User: The target is a PfkB family carbohydrate kinase from Streptococcus.

Target sequence: MSKIVVVGSISMDLVMRTKRIPEGGETIFGDSFNIVPGGKGANQAVAIGRLSSVEDNIYIFGNVGEDIFSADLLSNLQNNDISTAYVGTVPQSTGVAQITLYGGDNRIIYYPGANREFN

Starting binder sequence: SRFLIRVRVVGDGLSEEEEKIEEEAVEEMKKLLGDENGEVIVNSEEEVEDVMRMAYRVWRGEAFGFVLEIEELKN

Modelled complex:
């Protein structure tokens, strides 16, 4: 039995579907909006857990903020059998990926937030 | 000796470019640990956490992470 620690990002994906990107100063309607737990570190930890035996202990080492996203991100990890014992709560905003999907394309604005805190 | 720590790439689900970035981070860890194989033995849980913090700083909030495998050594 070993401890497996994924070092990586924990963030929330804010996913907007739309037909096109608005021009500067323009307001358009989106088609849908979803808030989804994300982050490459968190996703990798979940994937490793699904491929691992029940005897492996899977951890993520990372940070979340003190905001409305942090409890949901921690619960998602825990519900996927990822230990949050090495997850810090820091005075930065939780990391966020703002994702716009339109047609077959996307645009992503990533704010690392708490993922860049090194204490 | 109490704990063996190994640094590894994840290897799955990454593009070629993402794998290169992850491998560069692992190579930096090998240099900091002073071991070509990315392995170190430490003597306490506190030192294990020090290695985790070192890895986090090497990662620097990139889009990709890497893995530490940690095994407690029995005498």
């Amino acid at each position: 039995m070993s401890k497996i620690v994924v070092v990586g990002s924990i963030s929330m994906d804010l996913v907007m579907r739309t037909k096109r990107i608005p021009e500067g100063g323009e307001t358009i309607f989106g088609d849908s909006f979803n808030i989804v737990p994300g982050g490459k570190g968190a996703n990798q930890a979940v994937a490793i857990g699904r491929l691992s035996s029940v005897e492996d202990n899977i951890y993520i080492f990372g940070n979340v903020g003190e905001d409305i996203f942090s409890a949901d991100l921690l619960s998602n990890l825990q519900n996927n059998d990822i230990s949050t014992a090495y997850v810090g709560t820091v005075p930065q905003s939780t990391g966020v990926a703002q994702i716009t999907l339109y047609g077959g394309d996307n645009r992503i604005i990533y704010y690392p937030g708490a993922n860049r805190e090194f204490n | 000796s109490r704990f063996l720590i190994r640094v590894r790439v994840v290897g799955d689900g990454l593009s070629e470019e993402e794998e290169k970035i992850e491998e560069e981070a692992v190579e930096e860890m090998k240099k900091l640990l002073g071991d070509e194989n990315g392995e170190v033995i430490v003597n306490s849980e506190e030192e294990v956490e020090d290695v985790m913090r070192m890895a986090y700083r090497v990662w620097r909030g990139e889009a990709f992470g890497f893995v530490l495998e940690i095994e407690e050594l029995k005498n």

All structures and binding outcomes here are predictions, with no measured affinities behind them.

The first step changes the binder by Gly61Leu/Ala63Thr. What happens?

Advisor: Predicted affinity rises sharply, and this becomes the working design. Both changes sit in a binder loop. Gly61 grazes target Tyr110 and Arg116, whereas leucine has no lasting contact, and position 63 only brushes target Lys40 before and after. Binder Arg60 also loses its backbone hydrogen bond to target Arg116, and binder Leu68 its contact with target Val7. The contacts don't explain the gain. Replacing a flexible glycine may steady the loop, but neither change is tested alone.

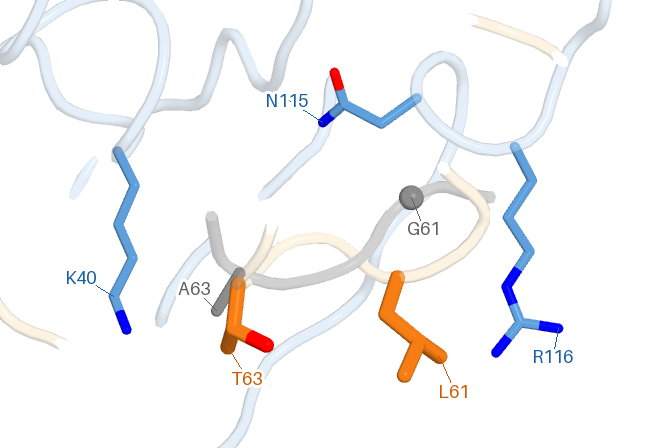
Gly61Leu/Ala63Thr, with old side chains in gray, new ones in orange, and target Lys40, Asn115 and Arg116 in blue. Each close-up shows one of several predicted models, with close polar atoms joined by dashes; only those that persist from model to model count as bonds in the text.

User: What about Leu14Ala/Arg57Thr?

Advisor: Predicted binding is essentially unchanged, so the working design stays. Binder loop position 14 makes no lasting target contact with either side chain. On the second helix, threonine rests against target Phe118 just as Arg57 does, suggesting that this contact needs neither arginine's length nor its charge.

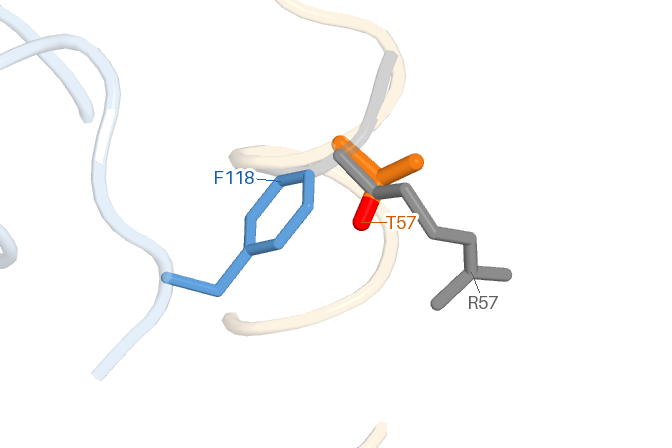
Arg57Thr beside target Phe118.

User: And Tyr56Asn/Glu69Leu?

Advisor: Predicted affinity falls, and the pair is dropped. Tyr56, on the binder's second helix, lies against target Val7, Phe61, Gly62, Glu117 and Phe118, and hydrogen-bonds to Asn63 and the Asn115 backbone. The shorter asparagine keeps only Val7 and Phe61. On the third strand, Leu69 meets target Ile4, where glutamate merely skims Lys3. The salt bridge from binder Glu18 to target Lys40 also goes. Losing tyrosine's reach is a plausible cause, though the changes come together.

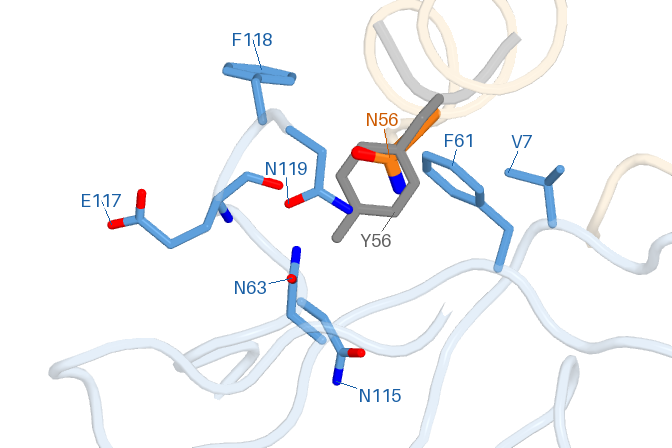
Tyr56Asn among target Val7, Phe61, Asn63, Asn115 and Phe118.

User: How does Glu45Ala/Glu62Asp fare?

Advisor: The pair is computed to be about neutral and is not kept. Alanine removes the salt bridge between Glu45, on the binder's second helix, and target Lys3. In the loop, Asp62 leans on target Tyr110, whereas glutamate lightly touches Lys40. Binder Glu18 again loses its bridge to Lys40. These charge pairs may be worth little, as is common near solvent, or the new contact may offset them.

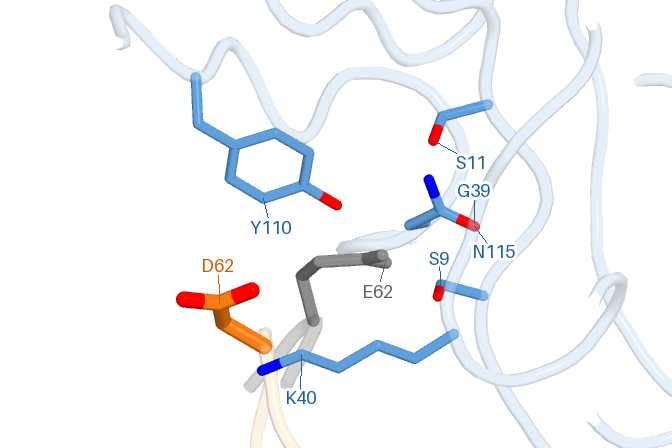
Glu62Asp near target Ser9, Lys40 and Tyr110.

User: What does Ile70Val do?

Advisor: It is expected to reduce affinity, so isoleucine stays. This residue on the binder's third strand pairs its backbone with target Lys3, while its side chain covers Lys3 and Val5. Valine, one carbon shorter, preserves the Lys3 interactions but no longer reaches Val5. That lost hydrophobic contact may account for the decline in this design.

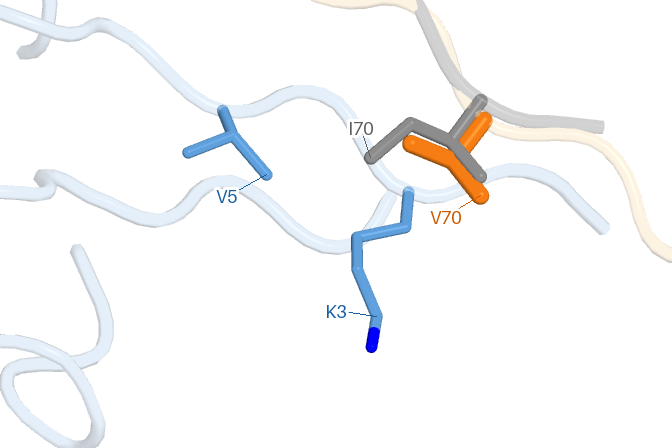
Ile70Val against target Lys3 and Val5.

User: Next is Glu69Arg. Does it matter?

Advisor: Predicted binding hardly moves, and the change is set aside. Glu69, on the binder's third strand, only skims target Lys3. Arginine hydrogen-bonds to target Ser2 and lies along Ile4, while binder Trp59 picks up target Asn115. The added contacts bring no clear benefit, perhaps because fixing a long, flexible side chain in place has its own cost.

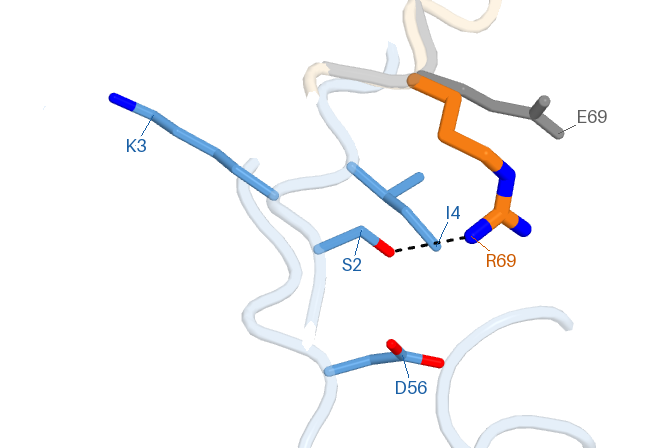
Glu69Arg near target Ser2, Lys3 and Ile4.

User: And Lys74Asp?

Advisor: Predicted affinity stays level, leaving the working design as it is. Position 74 lies in the binder's tail, where neither residue holds a contact with the target, which probably explains why reversing the charge matters so little.

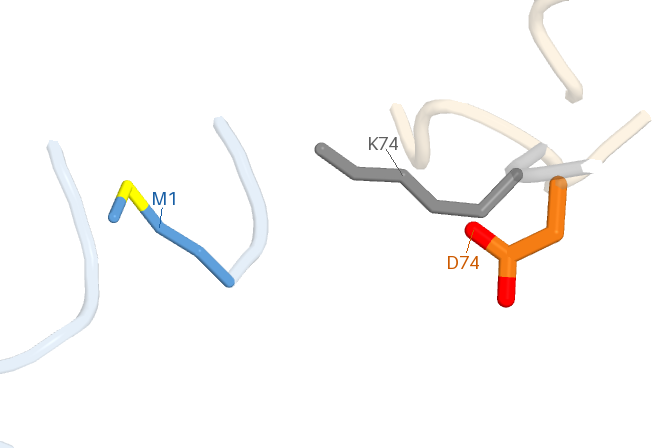
Lys74Asp with target Met1.

User: What comes of Tyr56Phe/Glu62Ile?

Advisor: This variant is expected to be a much weaker binder and is discarded. Phe56 still meets target Val7, Phe61 and Gly62, but without the hydroxyl it makes no hydrogen bond to Asn63 or the Asn115 backbone, and it loses Glu117 and Phe118. In the binder loop, Ile62 gives up glutamate's faint touch on target Lys40.

Elsewhere, binder Val10 leaves target Gln44, while binder Trp59 and Leu68 gain target Asn115 and Val7, respectively. The missing hydroxyl is a likely contributor, although Ile62 may share the blame.

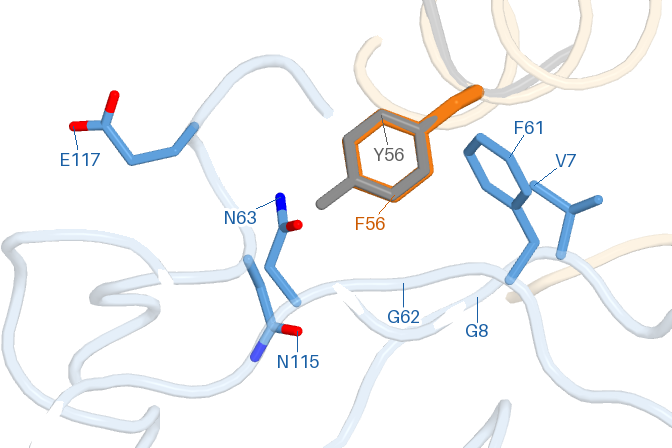
Tyr56Phe among target Val7, Phe61, Gly62, Asn63 and Asn115.

User: How about Met52Phe/Ala55Gly?

Advisor: Predicted binding is greatly reduced, so neither carries forward. Both sit on the binder's second helix. Phe52 touches the same hydrophobic patch as methionine, target Val5, Phe61 and Tyr86, while Gly55 loses most of alanine's contact with target Val7. Binder Arg53 slips off target Phe61, though binder Leu68 gains Val7. A rigid ring may fit less well than pliable methionine, and glycine may leave a gap or loosen the helix; this step cannot separate them.

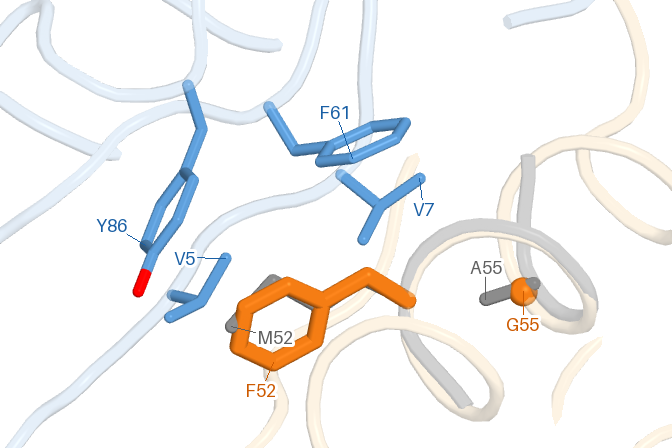
Met52Phe/Ala55Gly facing target Val5, Val7, Phe61 and Tyr86.

User: What is the result of Arg8His/Phe66Pro?

Advisor: The pair is computed to be unfavorable and is dropped. Position 8, on the binder's first strand, stays clear of the target either way. On the third strand, Pro66 retains backbone bonding to target Val7 and adds a side-chain contact there. Binder Gly65 also bonds to the Val7 backbone, and binder Glu69 meets target Ile4. These gains don't explain the decline. Proline, which lacks an amide hydrogen and suits strands poorly, may strain the binder.

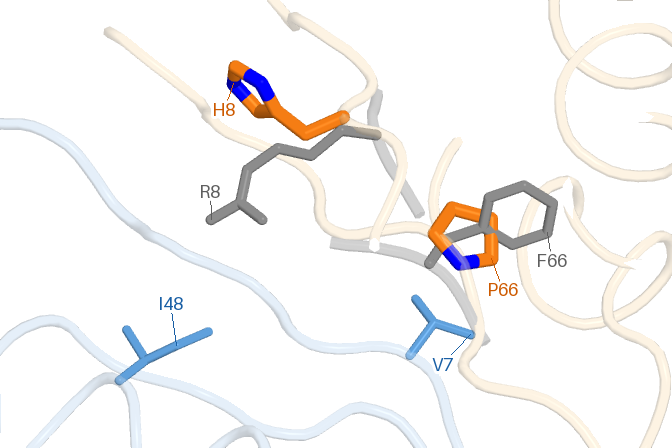
Arg8His/Phe66Pro, with target Val7 and Ile48.

User: And Gly65Val?

Advisor: Predicted binding is improved, and this becomes the working design. Gly65, on the binder's third strand, only grazes target Val7. Valine nestles against target Val6, Lys40 and Gln44, and binder Trp59 gains target Asn115, although the salt bridge from binder Glu18 to Lys40 is lost. Valine probably fills space that glycine leaves empty, and its branched side chain also favors a strand conformation.

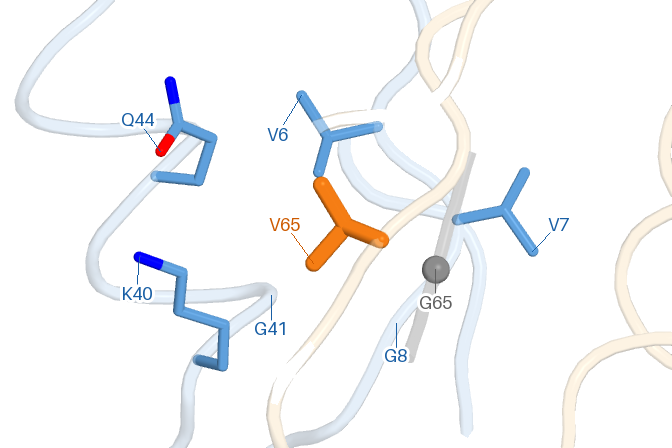
Gly65Val among target Val6, Lys40 and Gln44.

User: With Val65 in place, what does Trp59Ile do?

Advisor: Predicted affinity drops, so tryptophan stays. From the binder loop, Trp59 spans target Gly8, Ser9 and Asn115, while isoleucine reaches only Gly8. Binder Leu61 takes up contact with Asn115, but binder Tyr56 and Glu62 lose the hydrogen bonds they make in the working design to the backbones of target Glu117 and Lys40, respectively. The broad indole ring seems to cover this surface and support its neighbors.

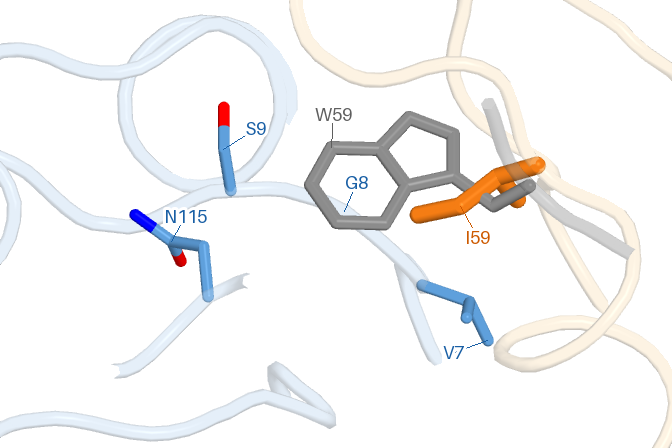
Trp59Ile near target Gly8, Ser9 and Asn115.

User: What about Thr63Ser?

Advisor: No real shift in affinity is predicted, and threonine remains. Either residue at this binder loop position only brushes target Lys40, so threonine's extra methyl group appears to add little.

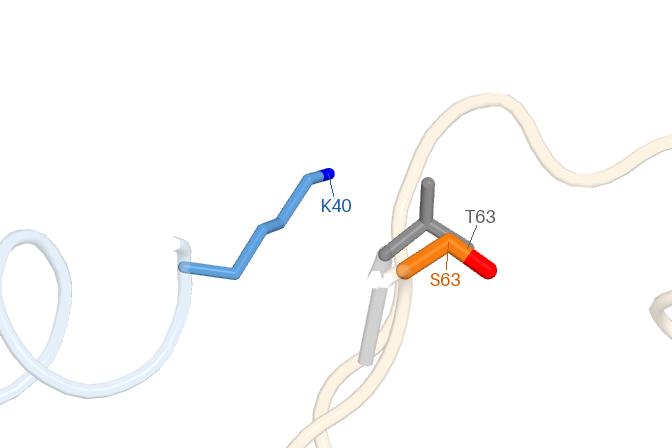
Thr63Ser beside target Lys40.

User: How does Phe66Met/Leu68Ile turn out?

Advisor: It is expected to be a weaker binder and is not adopted. These third-strand positions keep their backbone bonds to target Val7 and Val5, and Ile68 adds side-chain contact with Val5. Binder Trp59 gains Val7, but binder Ala55 loses it, binder Arg53 leaves target Phe61, and binder Glu62 loses its bond to the target Lys40 backbone. The new side chains may shift how the binder's helix sits over its strand.

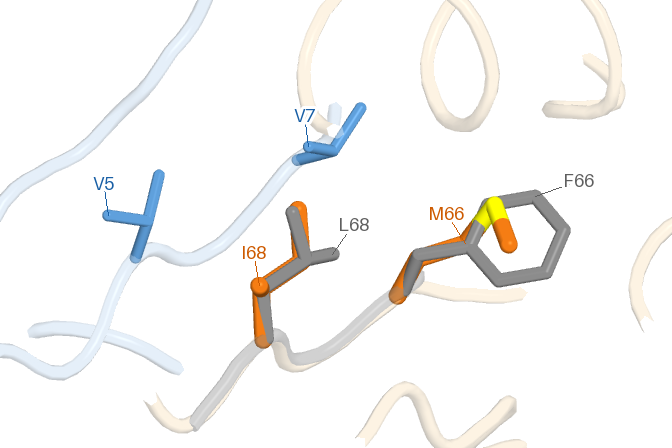
Phe66Met/Leu68Ile alongside target Val5 and Val7.

User: And Trp59Tyr/Phe64Trp?

Advisor: Predicted affinity falls steeply, and the working design stands. In the binder loop, Tyr59 keeps target Gly8 but loses Ser9 and Asn115, and Trp64 lacks even phenylalanine's light touch on target Lys40. Binder Asp12 gains a salt bridge to Lys40 and binder Glu62 a hydrogen bond to target Tyr110, apparently without compensating. The reduced coverage at 59 echoes the isoleucine variant, though Trp64 may also contribute.

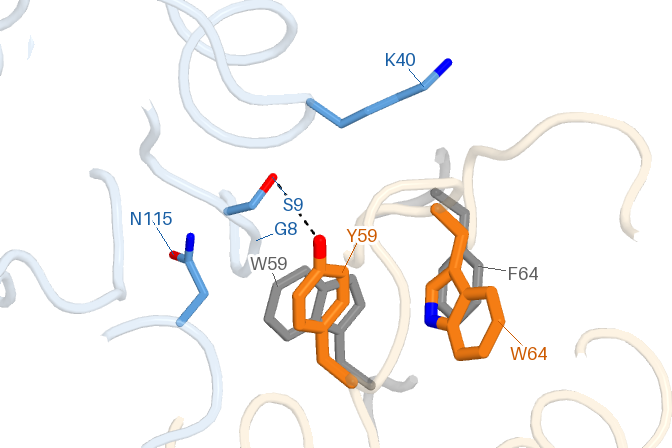
Trp59Tyr/Phe64Trp near target Gly8, Ser9, Lys40 and Asn115.

User: What follows from Phe66Tyr/Ile70Met?

Advisor: The pair is computed to be strongly unfavorable and is discarded. The binder's third strand keeps its backbone pairing, Tyr66 adds contact with target Val7, and Met70 covers target Lys3 and Val5 as isoleucine does. Binder Arg60, Thr63 and Val65 gain interactions with target Arg116, Lys40 and Gly41, respectively, while binder Glu62 loses its bond to the Lys40 backbone. The contacts don't account for so large a drop; the cost may lie in the binder's own packing.

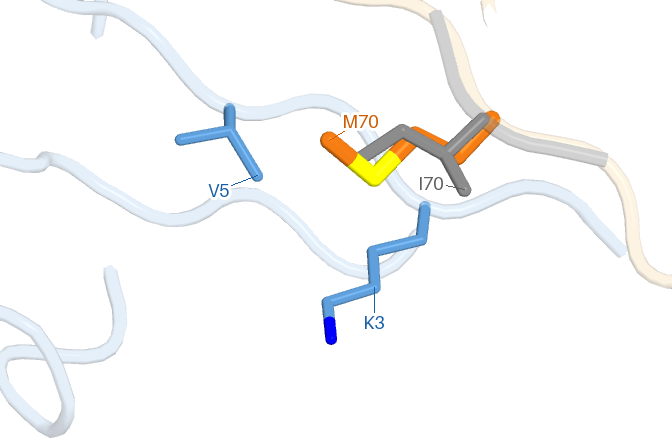
Ile70Met against target Lys3 and Val5.

User: What does Ile70Val do now that the design carries Val65?

Advisor: Predicted binding is about unchanged this time, and isoleucine is retained. As before, valine keeps the strand's backbone pairing and side-chain contact with target Lys3 but loses Val5. The same loss thus accompanies different outcomes, so the value of reaching Val5 seems modest or dependent on the rest of the design.

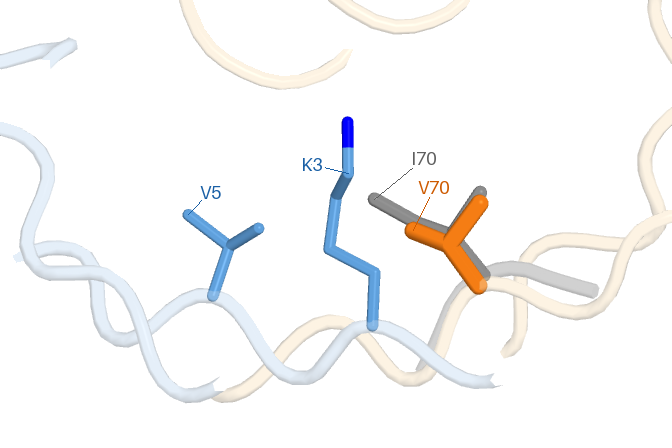
Ile70Val beside target Lys3 and Val5.

User: And Tyr56Met?

Advisor: This change is expected to reduce affinity, so tyrosine stays. Methionine keeps target Val7 and Phe61 but loses Gly62, Phe118 and the hydrogen bonds to Asn63 and the Asn115 and Glu117 backbones. Along the same helix, binder Glu49 and Arg53 lose target Tyr86 and Phe61, respectively. Made alone, this change supports the inference that the site needs a ring with a polar tip, which asparagine and phenylalanine also fail to supply.

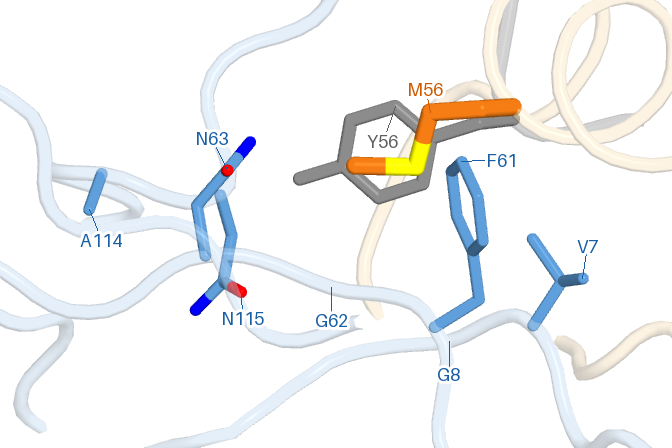
Tyr56Met among target Val7, Phe61, Gly62, Asn63 and Asn115.

User: What about Ala55Asn?

Advisor: Predicted binding is much reduced, and alanine remains. Both residues sit against target Val7 from the binder's second helix, so the contacts alone don't explain it. Asparagine probably crowds a snug hydrophobic spot and buries an amide without partners. Together with the glycine variant, this suggests that a methyl group is about the size that fits.

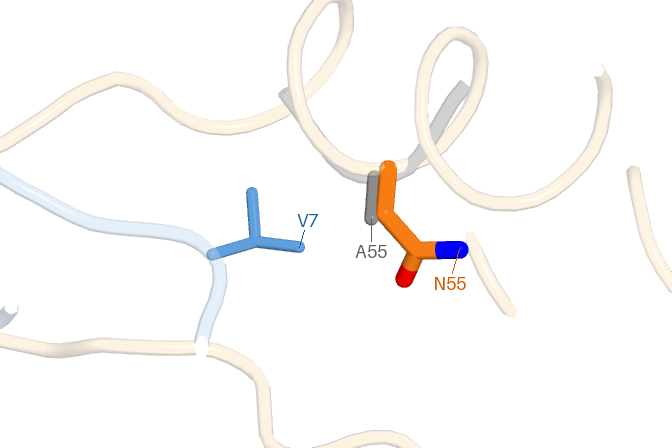
Ala55Asn against target Val7.

User: Which design is best overall, and what does this target want from a binder?

Advisor: The best carries Gly61Leu/Ala63Thr/Gly65Val. It is expected to be a much stronger binder than the starting design, and its interface is predicted with confidence.

Final sequence: SRFLIRVRVVGDGLSEEEEKIEEEAVEEMKKLLGDENGEVIVNSEEEVEDVMRMAYRVWRLETFVFVLEIEELKN

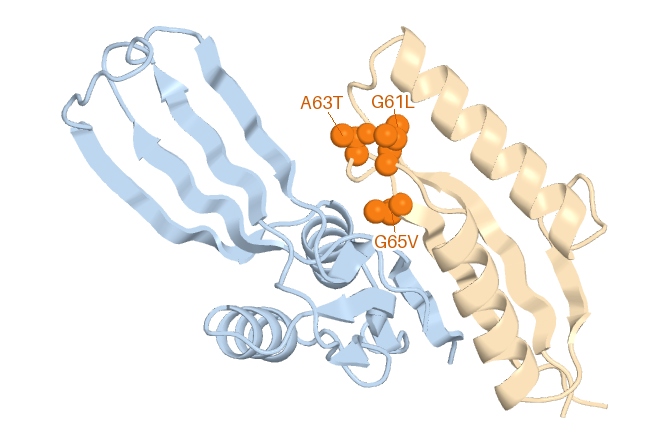
The final complex, with the target pale blue, the binder pale orange and side chains that differ from the start as orange spheres.

The predictions favor a binder strand whose backbone at 66, 68 and 70 pairs with target Val7, Val5 and Lys3. On it, they favor a compact, branched hydrophobic residue at 65, against target Val6, Lys40 and Gln44, and retaining Phe66, Leu68 and Ile70, though valine at 70 is tolerated alongside Val65.

On the binder's helix, they favor flexible Met52 over target Val5, Phe61 and Tyr86, small Ala55 against Val7, and Tyr56 for both its ring and its hydrogen bonds around target Asn63 and Asn115. In the loop, they favor broad Trp59 across target Gly8, Ser9 and Asn115, and Leu61 with threonine or serine at 63.

They argue against a larger polar residue at 55, replacing Tyr56 or Trp59, and probably proline in the pairing strand. Charge changes at binder 45, 57, 69 and 74 make little predicted difference, and extra contacts alone are no guarantee of higher predicted affinity.